Scientist: Which surface does the binder cover? The target is the putative phosphoesterase EDD72_101189 from Bacillaceae, or possibly one domain of it.

Target sequence: MKYGIVIYPPREVQDRANALRKRYDSHYSLIPPHITLVDAFEWENISDLTERIEKVAQTIPPFTLKLNKVGTFLPLSPVVYFGFEKNDTIYNLHEKLIHHVLDHEQIFKFTPHLTIAQDLSEQELYDILGRLKMKEYNMEVPVDRIHLCYQLENESWTVYQTFLLKENK

The starting design, a 74-residue minibinder: SAEAVKRWLIRNGQAGLLRFHDDLLRDLRRFAPEMPEDMAVIGARHRARKLGISVSSSDARDYLRVLARELARQ

A model of the two together, with the target as the first chain:
Amino acid sequence: MKYGIVIYPPREVQDRANALRKRYDSHYSLIPPHITLVDAFEWENISDLTERIEKVAQTIPPFTLKLNKVGTFLPLSPVVYFGFEKNDTIYNLHEKLIHHVLDHEQIFKFTPHLTIAQDLSEQELYDILGRLKMKEYNMEVPVDRIHLCYQLENESWTVYQTFLLKENK
Amino acid sequence: SAEAVKRWLIRNGQAGLLRFHDDLLRDLRRFAPEMPEDMAVIGARHRARKLGISVSSSDARDYLRVLARELARQ
């Protein structure tokens, strides 16, 4: 079974992202707007997996991300994404999840992002990026839970279990 | 291994896939520290599409991970 771990942003951010994703993201119907914490991985024992994720979640307090930019990896990757102000807590959460869930070295950089356009021509994506960069972004993304998702045969993703982060009072 | 995959492609007459393999390996060596995995998957599918090859996100991810593990061992 293929799994992934994600954050879902609040309704306001989802609506803003979907206004763009509906037109520009070929994956619009496969998964809602999200921030990936752990990319797709295989796992056999679901009870063991959920116990590991719960232990990590109970070590991380709720935090807030600030969506403040738009970016791309063109020409290497034909994507446009919303980016976030640096936040040490999401990196700590990612590292703990990788350590407890994966047992091999990670090569790819973890950079929190929310994809809004893909699978378009480079010219279309540069045009979209140019228009979006003329705007200012300052949206808060409160994070108090994370979601373990699994992939269906049609490549869409469904939530298996939601994990609350540690309450701080 | 990356070298073993390349030799297999040559032996089996998959010259178009050899170009795809070389392009991905070049990018992984140069930009893996800069790019998240899902973005690399999008980039790999884009390169395949330019060569007339259709690959799923799952297959592209699996292939990228094979190459990345090999580079990490070097």

Colleague: It covers mostly loops. The target offers hydrophobic side chains at F73, L76, P78, V79, I107 and F108, with polar D39, H113 and D119 alongside. The binder meets them with helices 2, 3 and 4 and the loop leading into helix 3. Structures and outcomes here are model predictions, not measurements.

Scientist: What does L28I/R47S do to the binder?

Colleague: It ranks about level with the start, which remains the incumbent. In helix 2, I28 gives up the packing of L28 against target F108. In helix 3, S47 lacks the hydrogen bond from R47 to the target's L76 backbone. Binder R49 also loses its salt bridge to target D119, while binder H46 gains a hydrogen bond to target E122. The lost contacts seem dispensable or compensated.

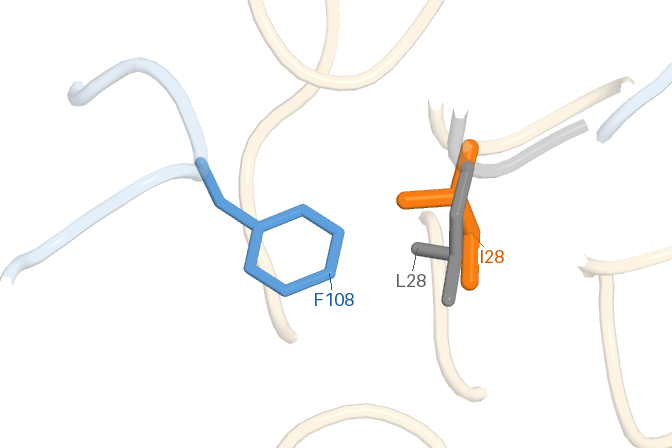
L28I near target F108, with the old side chain gray, the new one orange and target residues blue. Only one of the repeated predictions is pictured each time, with dashes for its possible hydrogen bonds; the text goes by what most predictions agree on, which may be fewer bonds.

Scientist: And R49T/R61K?

Colleague: That variant ranks far worse. T49, in helix 3, cannot bridge to target D119, and binder M39 and I42 lose touch with target Y81 and Q118. In helix 4, K61 preserves arginine's salt bridge to target D39 and its packing on target A40. The contacts don't clearly explain so large a drop.

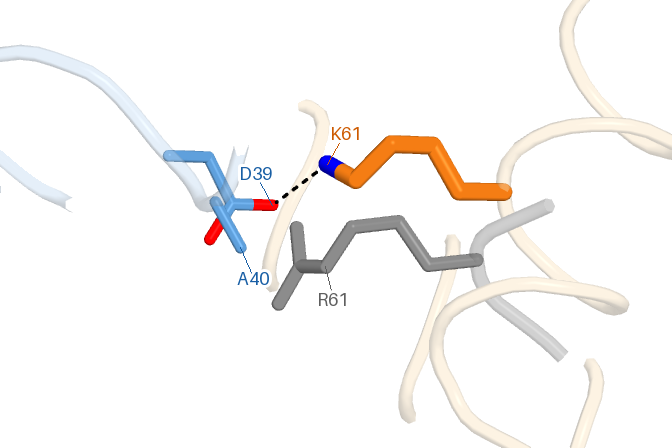
R61K with target D39 and A40.

Scientist: How about E34P/R49P?

Colleague: It underperforms badly in silico. Binder E34, in helix 2, only grazes target F73 and K109, and R49 pairs with target D119. With the prolines, the model cannot place the binder reliably. Proline lacks the amide hydrogen that helices use for hydrogen bonding, so a disturbed fold is plausible.

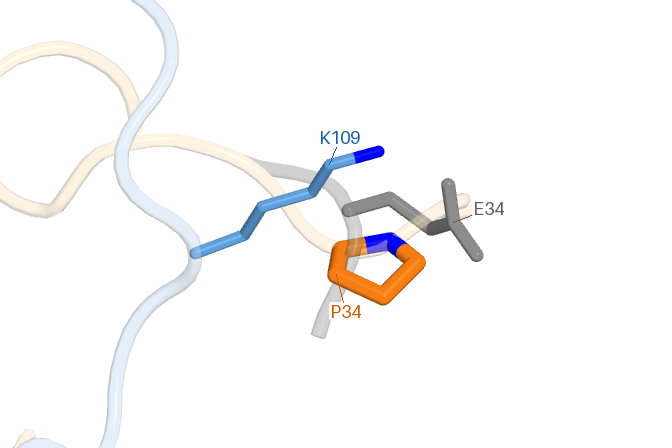
E34P beside target K109.

Scientist: What happens with L28M/D62S?

Colleague: The ranking hardly moves, and the incumbent stays. Flexible, hydrophobic M28 rests against target F108 as leucine does. In helix 4, S62 loses only the faint contact of D62 with target K2, so little seems to be at stake.

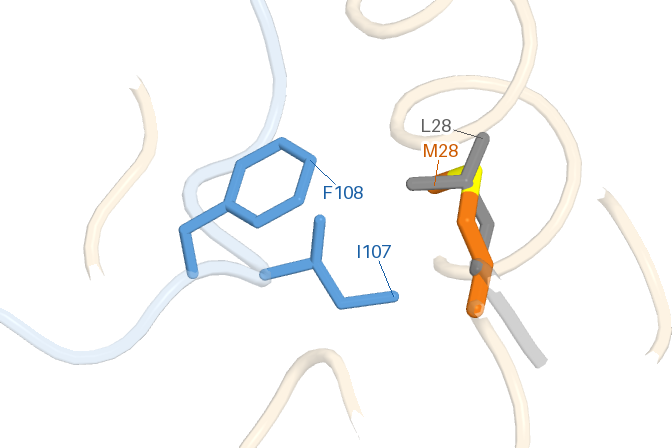
L28M with target I107 and F108.

Scientist: And E34S/R49K?

Colleague: It ties, roughly, and isn't kept. Binder S34 brushes target F73 and K109 much as glutamate does. K49 keeps the positive charge but loses the bridge to target D119, so losing that bridge is unlikely, by itself, to explain the earlier large drops.

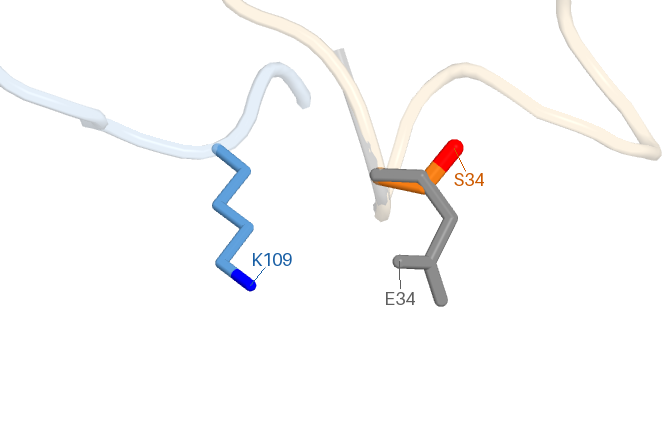
E34S beside target K109.

Scientist: What about M35L/M39A?

Colleague: This ranks better and becomes the incumbent. In the binder's loop, L35 retains methionine's packing on target F73 and L76 and its backbone hydrogen bond with target K109, losing contact with target S77. In helix 3, A39 still touches target F73 and bonds through the backbone to target S77, but no longer reaches target V79, Y81 or H113. Smaller, less flexible side chains may seat more easily, though neither swap can be credited alone.

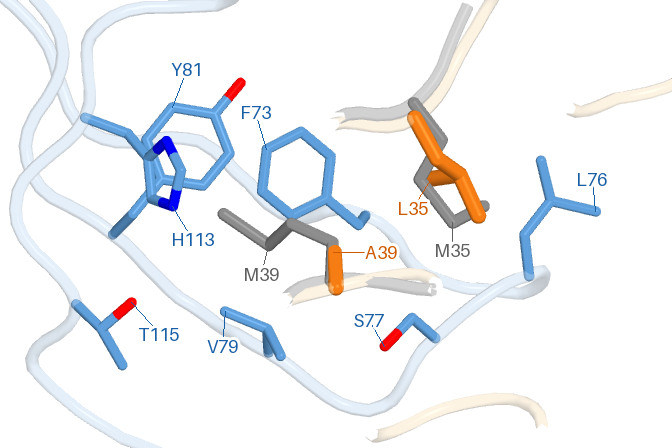
M35L/M39A among target F73, L76, S77, V79, Y81, H113 and T115.

Scientist: How does F31P/L35V fare?

Colleague: Worse than the new incumbent. Proline in helix 2 removes the packing of binder F31 against target L76. The shorter V35 still reaches that leucine but loses target F73 and the backbone bond with target K109, and binder A32 comes off target F108. Both swaps probably loosen the hold on these loops.

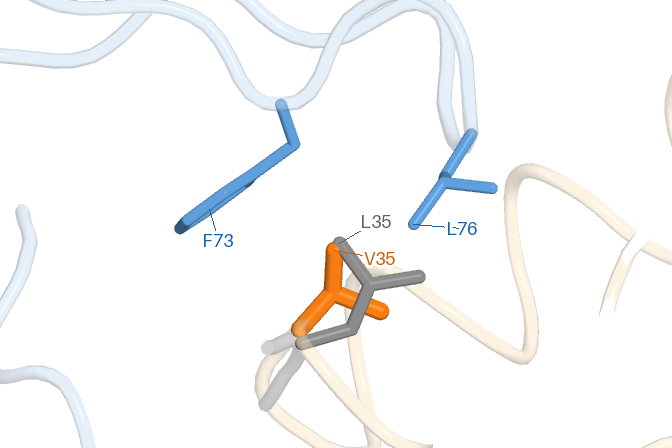
L35V with target F73 and L76.

Scientist: And H21F/L28I?

Colleague: It outperforms the incumbent in silico and replaces it. Position 21, in helix 2, has no lasting target contact with either side chain, and I28 again lets go of target F108. Farther along that helix, binder R30 and E34 now lean on target L76, and binder A32 gains a backbone hydrogen bond with target K109. The helix may settle differently, but the swaps' separate roles are unresolved.

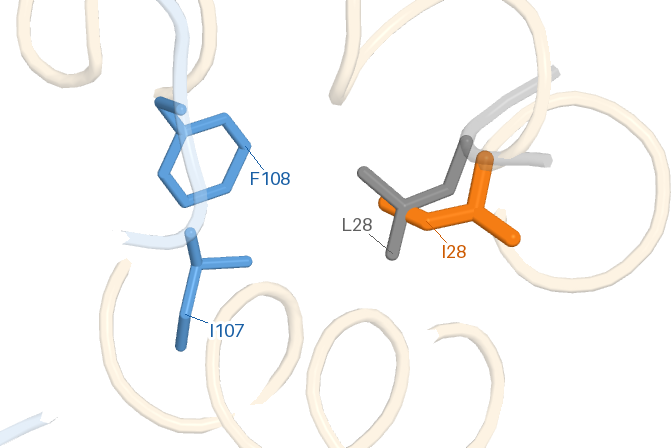
L28I near target I107 and F108.

Scientist: What comes of E34A/R61E?

Colleague: The variant ranks worse. Binder A34 only skims target L76, where glutamate packs against it. E61 loses both the salt bridge to target D39 and the contact with target A40. Putting an acid near that aspartate is probably unfavorable, and new bridges from binder R45 to target D119 and binder D62 to target K2 don't make up the difference.

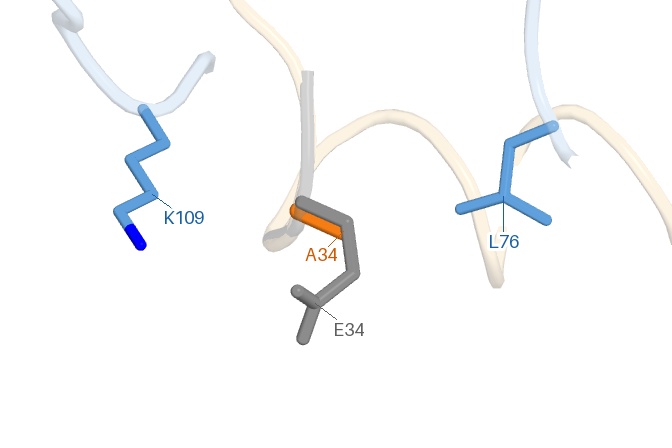
E34A with target L76 and K109.

Scientist: And D38Y/L64W?

Colleague: It ranks much worse. In helix 3, binder D38 hydrogen-bonds to target H113 and, through the backbone, to target D39. Tyrosine trades these for target H27 and Q118. In helix 4, W64 loses leucine's marginal contact with target F108, while binder S58, R61 and R65 lose polar links to target K2, D39 and A40, respectively. The added bulk may displace that helix.

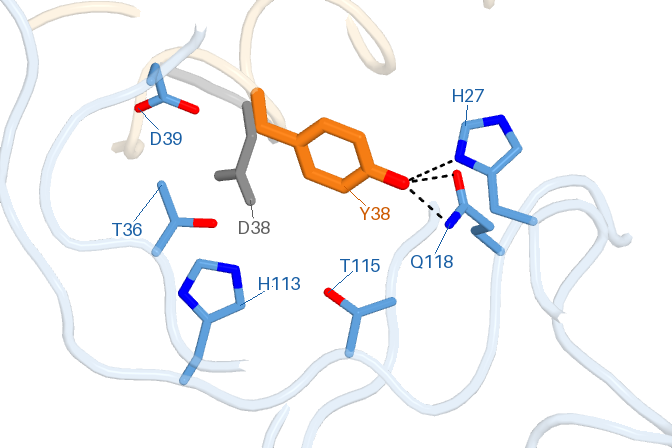
D38Y among target H27, T36, D39, H113, T115 and Q118.

Scientist: How does I42Y/L64Y compare?

Colleague: It falls far below the incumbent. Binder I42, in helix 3, sits against target P78 and V79. Tyrosine leaves P78, adds target F73 and Q118, and hydrogen-bonds to target T115, while Y64 packs against target F108. However, binder R30 and E34 leave target L76, and binder D38 loses its backbone bond to target D39. The rings may win their contacts by shifting the whole binder.

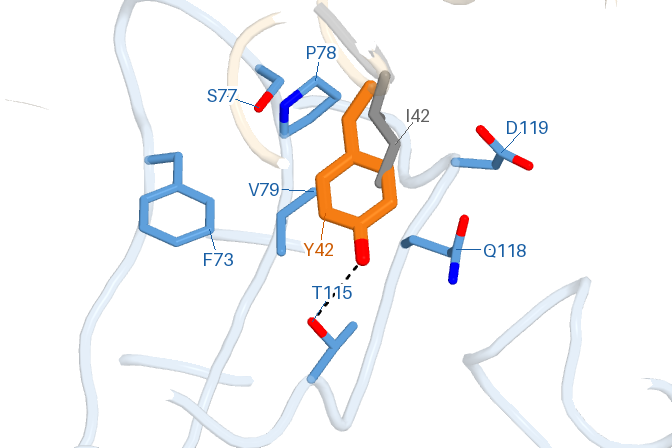
I42Y among target F73, S77, P78, V79, T115, Q118 and D119.

Scientist: What about R30A/R69Q?

Colleague: There is no real change in rank, so the incumbent holds. Binder A30 scarcely reaches target L76, and Q69, in helix 4, drops arginine's contact with target I107. The packing of these arginines appears to contribute little.

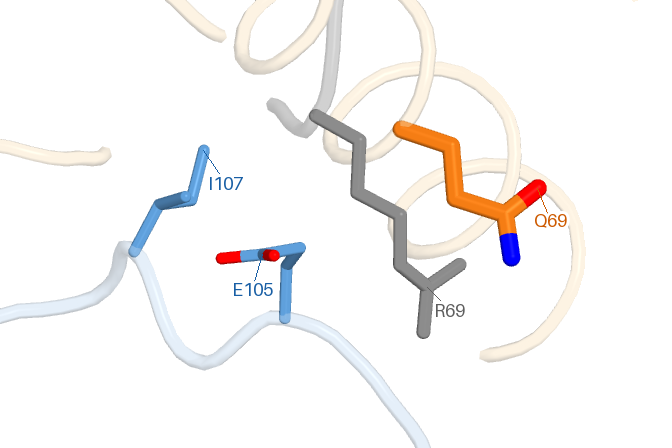
R69Q near target E105 and I107.

Scientist: And D38E/A39S?

Colleague: That underperforms in silico. Binder E38 keeps the backbone bond to target D39 and the like charge near it, but loses the hydrogen bond to target H113. S39 retains alanine's contacts with target F73 and S77. The longer acid may miss the histidine, or a hydroxyl may suit the hydrophobic surroundings poorly.

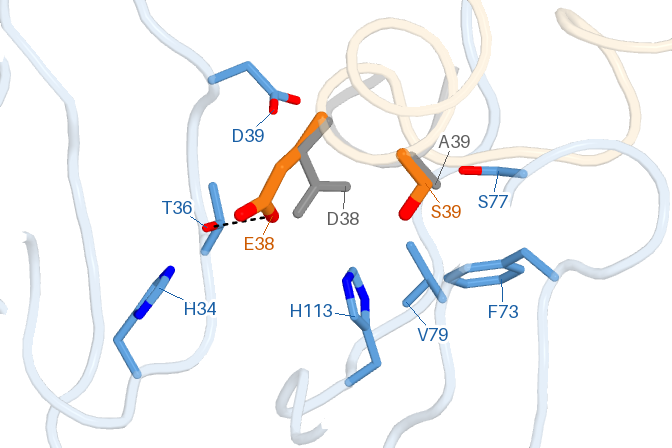
D38E/A39S among target H34, T36, D39, F73, S77, V79 and H113.

Scientist: What does A32M/I42S give?

Colleague: About the same rank, and it isn't carried forward. Like alanine, binder M32 touches target F108 and shares a backbone bond with target K109. S42 gives up close packing on target P78 and V79, while binder R45 gains a bridge to target D119. A small residue at 42 seems tolerable, unless methionine masks a loss.

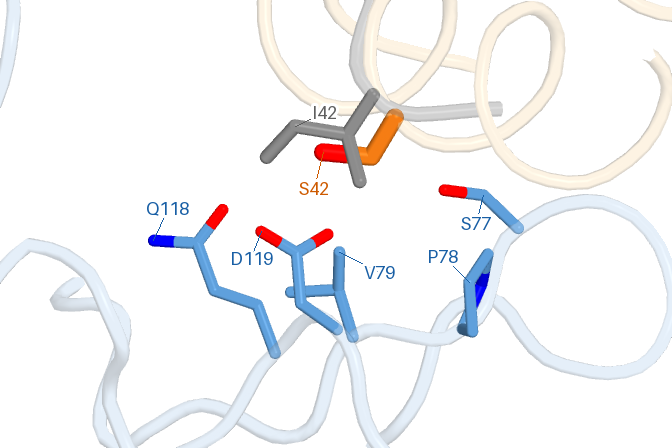
I42S near target S77, P78, V79, Q118 and D119.

Scientist: And G16E/A32V?

Colleague: It ranks better and takes over as incumbent. Position 16, in helix 2, stays clear of the target, and binder V32 keeps alanine's contacts with target F108 and K109. Binder R47 loses its bond to the target's L76 backbone. The contacts don't explain the gain: glutamate may steady the helix more than glycine, or valine may fit the phenylalanine more snugly.

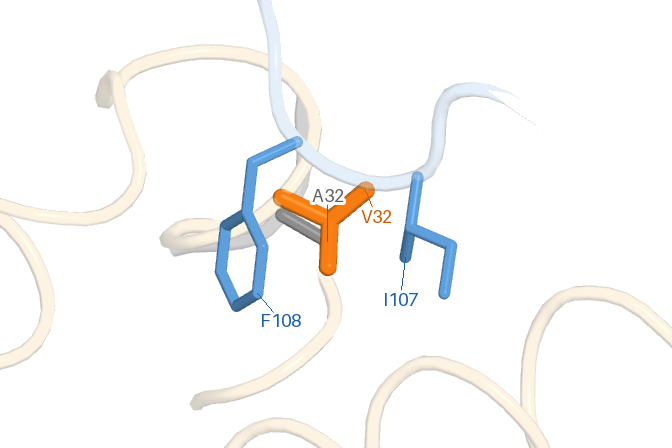
A32V with target I107 and F108.

Scientist: Which design is best overall?

Colleague: That one, carrying G16E/H21F/L28I/A32V/M35L/M39A. It ranks far better than the start, with a confidently predicted interface.

Its sequence: SAEAVKRWLIRNGQAELLRFFDDLLRDIRRFVPELPEDAAVIGARHRARKLGISVSSSDARDYLRVLARELARQ

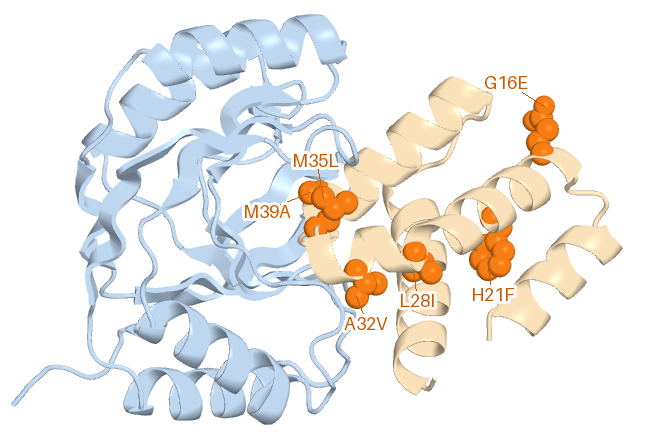
The final complex, with the target pale blue, the binder pale orange and side chains that differ from the start as orange spheres.

Scientist: So what does this target want from a binder?

Colleague: The predictions favor modest hydrophobic side chains fitted closely to its loops. Binder L35, P36 and A39 cover target F73, binder F31 and L35 meet target L76, and binder V32, A40, L64 and A68 surround target F108. Backbone hydrogen bonds run from binder positions 32 and 35 to target K109, and from 39 and 43 to target S77.

Among polar contacts, the predictions favor a short acid at binder position 38 for target H113, and arginine at 61 for target D39. Binder positions 28, 30, 47 and 69 appear able to give up their contacts, as does the bridge from 49 to target D119.

Since the swaps come in pairs, blame is uncertain, but the predictions argue against proline in the contacting helices, large aromatics at binder positions 38, 42 and 64, valine at 35, and a negative charge at 61.